Editing a minibinder against mosquito odorant binding protein 6

The surface covered by this binder was a largely helical, methionine-rich patch of odorant binding protein 6 from mosquitoes (Culicidae), bordered by a loop near the start of the target chain.

The target sequence: MERFTFVILVLFLKLLGPSDGAMTMKQLKNSLEMMRKACAPKFKVDDASLNELTAGNFRSDPDPELKCYTVCIAQMAGTLTKKGEISLSKTTAQIDAMLPNEMKAFAKEAMTACKDAQAGYKETCDKIYYSVKCVAEFNKDALLFP

The starting design, a minibinder of 91 residues: DLARVLEVKRTFFAIAEQPKSPAKIRGLEALLRLARRRLKAAGPDHKPELRFLIRLIKIYLISNGADPNPDDGGAASNEDEAIDADDDDDD

Every structure and outcome here came from computation, and none from an experiment.

At the outset, the binder's first helix lay against the target's loop and its Gln27, while the third helix covered target Met34, Met35, Met76 and Met98. Each candidate was built on the running best and compared with it. Residues belong to the binder unless marked as the target's.

1. The first candidate carried p.Asp80Leu in the fourth helix, where the aspartate had no lasting contact with the target. Predicted affinity rose sharply, and this became the running best. The binder shifted, with Leu80 resting against target Gln75 and hydrogen bonding to it through the backbone, while Lys9 and Phe13 lost touch with target Met98. Trading a charge for a hydrophobic side chain probably let the fourth helix settle onto the target.

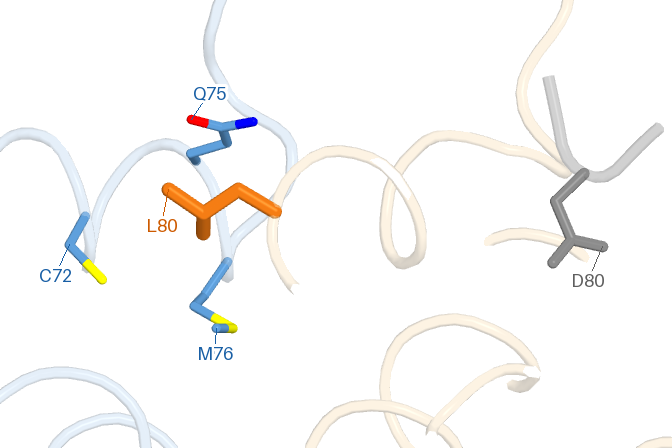
The p.Asp80Leu edit near target Cys72, Gln75 and Met76, with the old binder laid onto the new pose, the old side chain gray, the new one orange and target residues blue. The close-ups each come from a single predicted structure, whose polar contacts are dashed; a bond that most other predictions lack is treated as absent in the text.

2. In the third helix, p.Phe52Gln replaced a ring that lay against target Met23, Ala97 and Met98. Predicted affinity hardly moved, and the edit was not kept. Gln52 still touched target Met98 and formed a hydrogen bond to target Gln94, which may have made up for the lost hydrophobic contact.

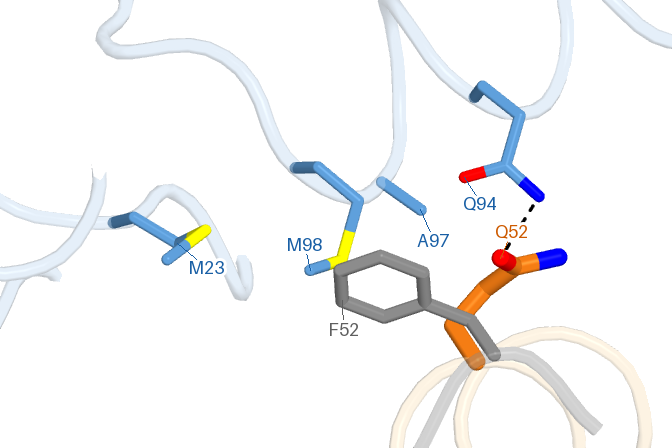
The p.Phe52Gln edit with target Met23, Gln94, Ala97 and Met98.

3. Next, p.Ile83Val shortened a fourth-helix residue that leaned on target Met76. The calculation was indifferent, so Ile83 stayed. Valine reached the same methionine, as Leu80 now did too, suggesting that the extra carbon of isoleucine was dispensable.

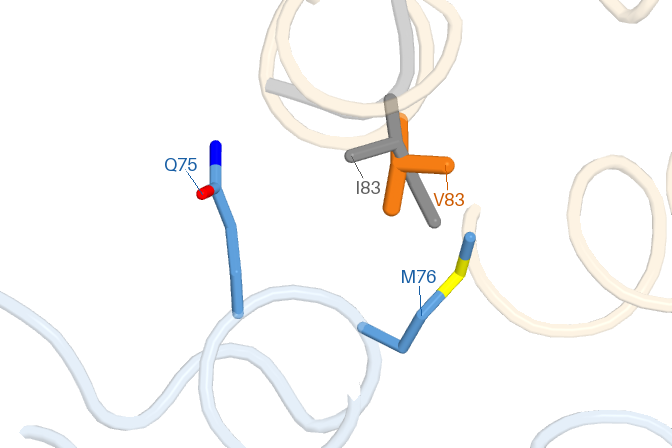
The p.Ile83Val edit beside target Gln75 and Met76.

4. This candidate combined p.Ser63Glu + p.Asp84Phe. Ser63, in the third helix, touched target Met34, and Asp84, in the fourth, only grazed target Gln75. Predicted affinity increased, and both edits entered the running best. In a shifted pose, Glu63 kept the methionine contact and formed a salt bridge with target Lys37, while Phe84 lay across target Gln75 and Met76. Lys9 also regained target Ala97 and Met98. The charge pair, the ring or both could have been responsible.

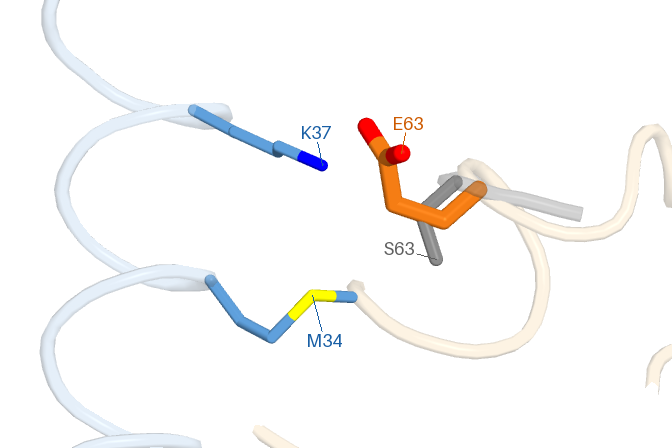
The p.Ser63Glu edit with target Met34 and Lys37, the old binder superimposed on the new pose.

5. The pair p.Leu53Phe + p.Asp88Lys altered a third-helix leucine that brushed target Met98 and a tail aspartate that brushed target Lys82. Predicted affinity stayed level, and neither edit was retained. Phe53 made fuller contact with target Met98 as Lys9 lost it, perhaps an even exchange. Lys88 found no stable partner.

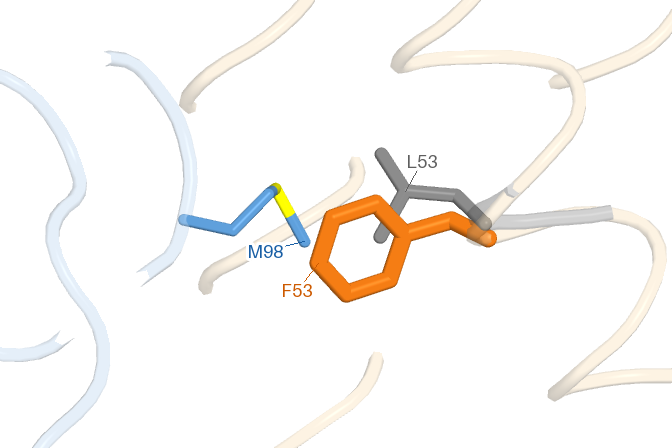
The p.Leu53Phe edit next to target Met98.

6. Early in the third helix, p.Pro48His replaced a proline in marginal contact with target Gln94. Predicted binding was essentially unchanged, and the proline remained. His48 rested against target Lys90, a contact that apparently added little.

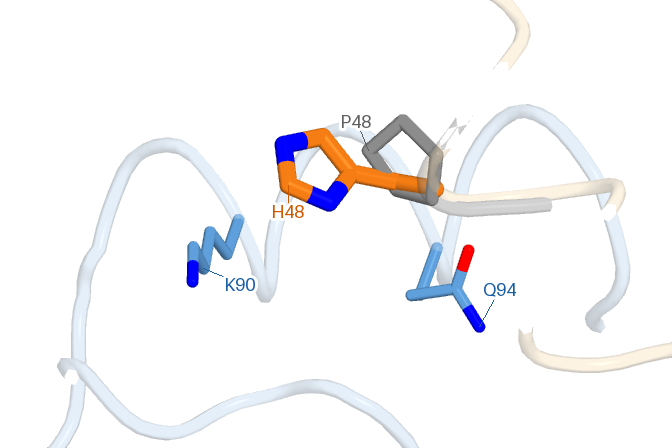
The p.Pro48His edit with target Lys90 and Gln94.

7. In the first helix, p.Lys9Val removed a lysine that hydrogen bonded to the backbone of target Gly21 and Ala97 and lay along target Gly21 and Met98. The calculation disfavored the edit. Valine made only glancing contact with target Gly21. Being short and nonpolar, it could not supply those hydrogen bonds, which likely explained the loss.

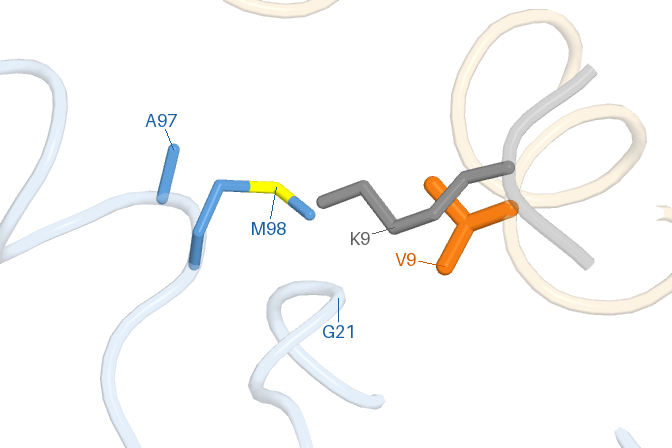
The p.Lys9Val edit among target Gly21, Ala97 and Met98.

8. With p.Asp45Glu + p.Ile83Leu, the candidate changed a third-helix aspartate that had no regular target partner and the isoleucine on target Met76. Predicted affinity fell. Glu45 remained unengaged, Leu83 still met the methionine, and Asp89 gained contact with target Lys82. These contacts did not explain the decline, and neither edit could be blamed alone.

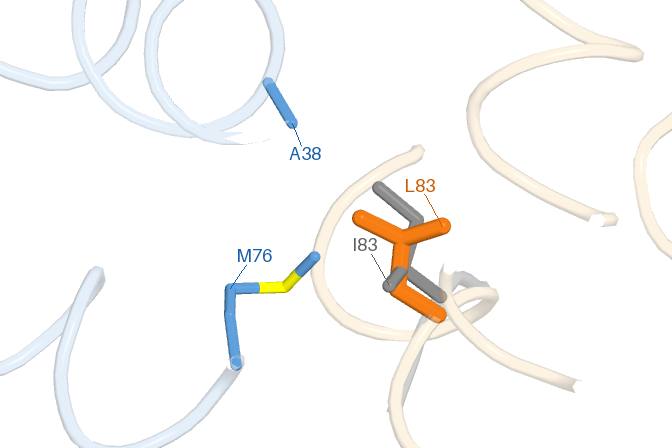
The p.Ile83Leu edit with target Ala38 and Met76.

9. The edit p.Phe13Ile replaced a first-helix ring seated against target Met23 and Gln27. Predicted affinity decreased steeply. Isoleucine retained the glutamine contact but lost the methionine, so hydrophobic character alone seemed insufficient without the reach and flat face of the ring.

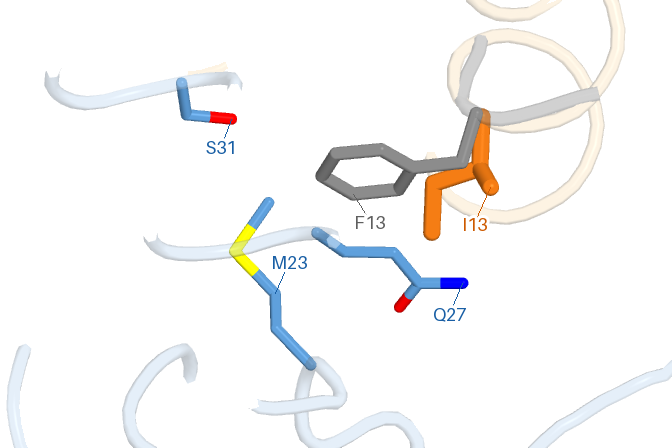
The p.Phe13Ile edit near target Met23, Gln27 and Ser31.

10. The pair p.Leu80Asp + p.Phe84Asp restored the starting residues in the fourth helix. By then Leu80 sat against target Lys42 and Cys72, and Phe84 against target Gln75 and Met76. The change was predicted to impair binding severely. Neither aspartate held on to the target, and Ile83 lost target Met76 as well. This supported the idea that the helix needed a hydrophobic face, although it did not isolate the share of Phe84.

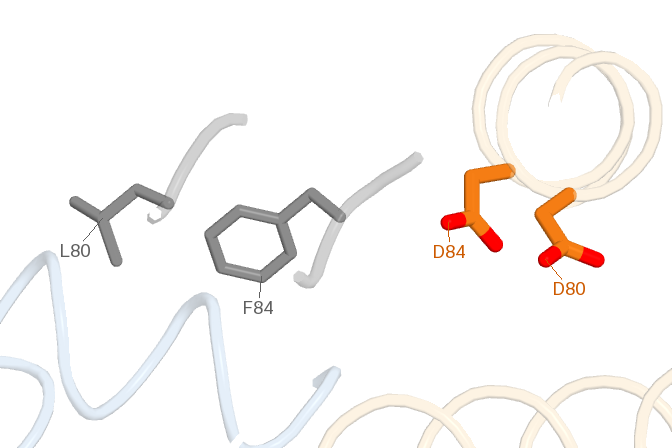
The p.Leu80Asp + p.Phe84Asp edits, with the old binder laid onto the new pose and no target residue near enough to draw.

11. Back in the third helix, p.Phe52Val shrank a residue that now contacted target Met76, Ala77 and Met98. Predicted affinity held about steady, and Phe52 was retained. Valine kept target Ala77 and Met98, while Pro48 and Arg55 gained hydrogen bonds and Leu56 reached target Met35. As with glutamine at this position, new contacts may have compensated for the missing ring.

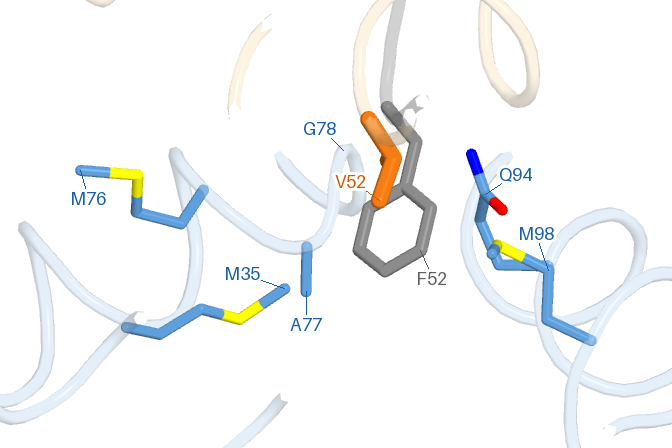
The p.Phe52Val edit amid target Met35, Met76, Ala77, Gly78, Gln94 and Met98.

12. The edit p.Leu80Val shortened the side chain lying against target Lys42 and Cys72. Predicted affinity decreased. Valine touched the lysine but no longer the cysteine, suggesting that this position needed the length of leucine as well as its nonpolar character.

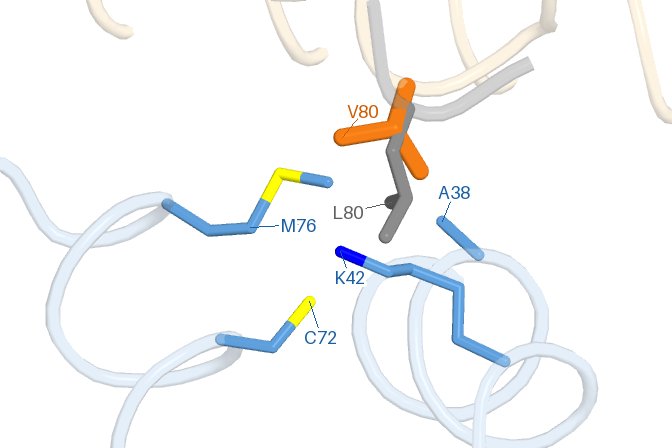
The p.Leu80Val edit with target Ala38, Lys42, Cys72 and Met76.

13. Then came p.Arg10Gln + p.Leu56Ser. Arg10, in the first helix, skimmed target Pro18 and Ser19, and Leu56, in the third, rested on target Ser31. This candidate was strongly disfavored by the calculation. Gln10 skimmed the same loop residues, whereas Ser56 had no persistent target contact. Losing the leucine's packing seemed the likelier cause, but the two edits were never tested separately.

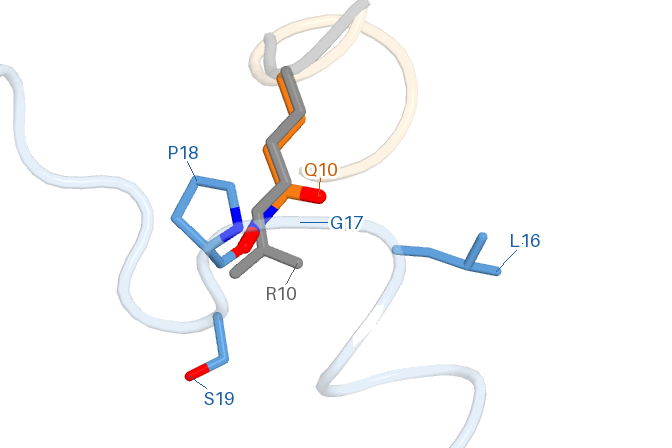
The p.Arg10Gln edit beside target Leu16, Gly17, Pro18 and Ser19.

14. Farther along the first helix, p.Glu17Asp trimmed a glutamate that only just reached target Gln27. The calculation showed no real preference, so Glu17 stayed. Aspartate kept the charge and gave up that faint contact, which had presumably contributed little.

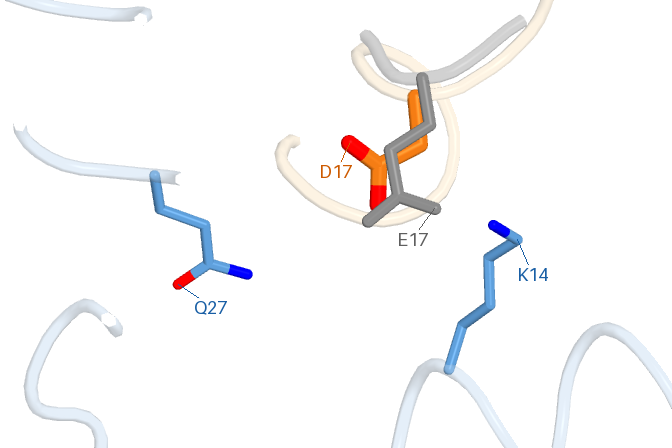
The p.Glu17Asp edit with target Lys14 and Gln27.

15. With p.Phe13Val, a small branched residue took the place of the ring on target Met23 and Gln27. Predicted affinity fell by a wide margin. Like isoleucine, valine retained only the glutamine contact, strengthening the inference that this position had to reach target Met23.

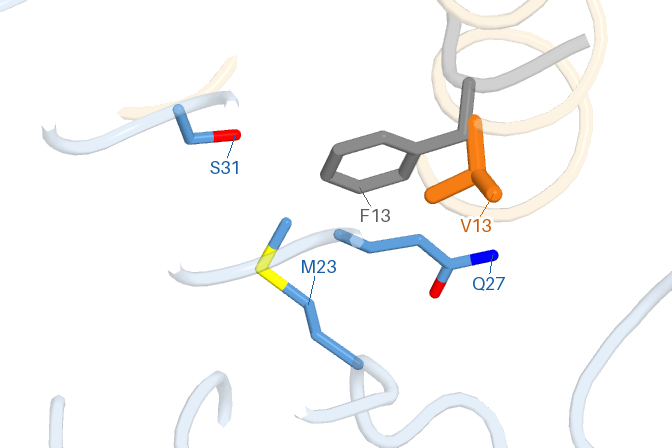
The p.Phe13Val edit near target Met23, Gln27 and Ser31.

16. The edit p.Lys9Arg put a different positive side chain where lysine bridged the backbone of target Gly21 and Ala97. It was predicted to impair binding. Arginine kept the hydrogen bond to target Ala97 and still touched target Gly21, but lost the bond to that glycine and the contact with target Met98. Together with the valine result, this suggested that the fit of lysine mattered beyond its charge.

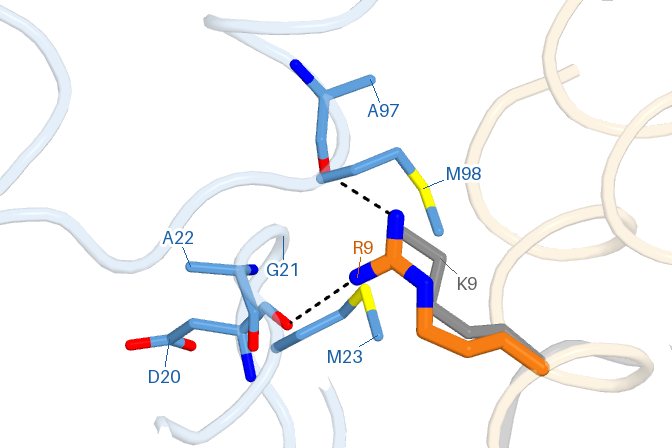
The p.Lys9Arg edit with target Asp20, Gly21, Ala22, Met23, Ala97 and Met98.

17. In the third helix, p.Glu49Trp replaced a glutamate lying against target Ala97 and Met98. Predicted affinity fell, even though tryptophan hydrogen bonded to the backbone of target Gly21 and touched target Gly21, Met23 and Met98. It gave up target Ala97, and Lys9 lost target Met98, so the bulky ring may have crowded the lysine's site.

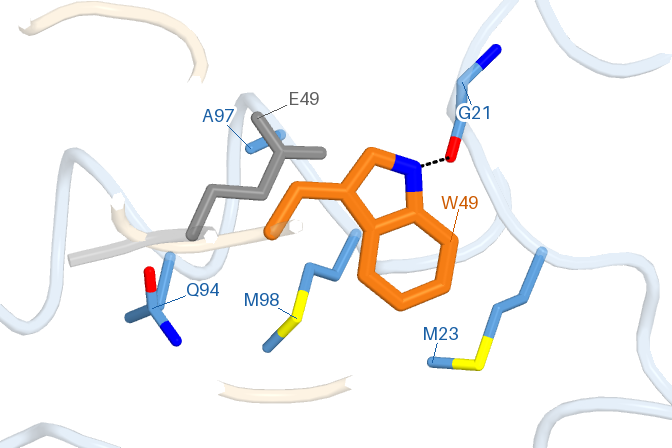
The p.Glu49Trp edit among target Gly21, Met23, Gln94, Ala97 and Met98.

18. The edit p.Tyr60Gln exchanged a third-helix ring resting on target Met34 for a slimmer polar side chain. Predicted affinity rose, and the candidate became the running best. Gln60 still touched target Met34, and Phe12 and Leu56 now did too, while Glu63 no longer did. Leu6 gained target Gly21 as Lys9 lost some packing. Removing the ring may have let neighboring hydrophobic residues close around the methionine.

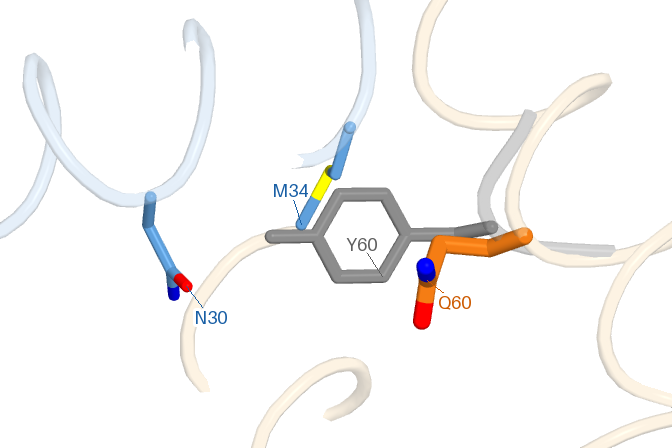
The p.Tyr60Gln edit beside target Asn30 and Met34.

The best design overall carried p.Tyr60Gln + p.Ser63Glu + p.Asp80Leu + p.Asp84Phe. Its predicted affinity was far above that of the start, and its interface was modelled with confidence.

The final sequence: DLARVLEVKRTFFAIAEQPKSPAKIRGLEALLRLARRRLKAAGPDHKPELRFLIRLIKIQLIENGADPNPDDGGAASNELEAIFADDDDDD

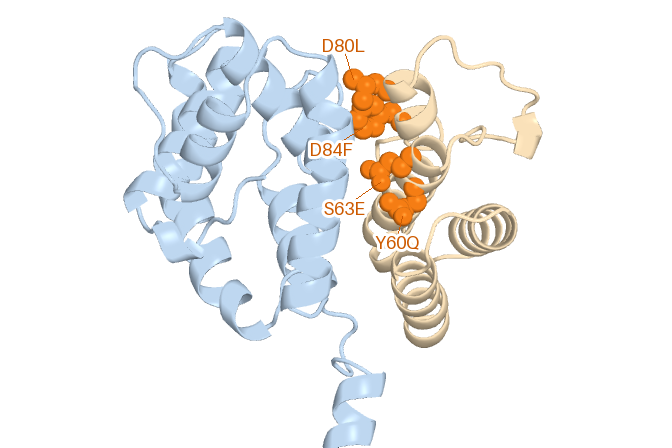
The whole final complex, with the target pale blue, the binder pale orange and the side chains that differ from the start as orange spheres.

So what did this target want from a binder? The predictions favored well-fitted packing over its methionines, supplied by three helices. In the first helix, they favored the ring of Phe13 against target Met23 and Gln27, and a lysine at position 9 to hydrogen bond with the target backbone. In the third, they preferred glutamine to tyrosine at position 60, beside target Met34. In the fourth, they favored a hydrophobic face, with leucine at position 80 reaching target Lys42 and Cys72. Hydrophobic Leu56, acidic Glu63 and aromatic Phe84 also had support, though only from paired edits. Position 52, despite its many contacts, tolerated both glutamine and valine.

The predictions argued against smaller branched residues at position 13, valine or arginine at 9, tryptophan at 49, and aspartate or valine at 80. Added contacts did not reliably raise predicted affinity, and preserving charge or hydrophobicity did not always maintain it. The length and shape of each side chain appeared to matter as well.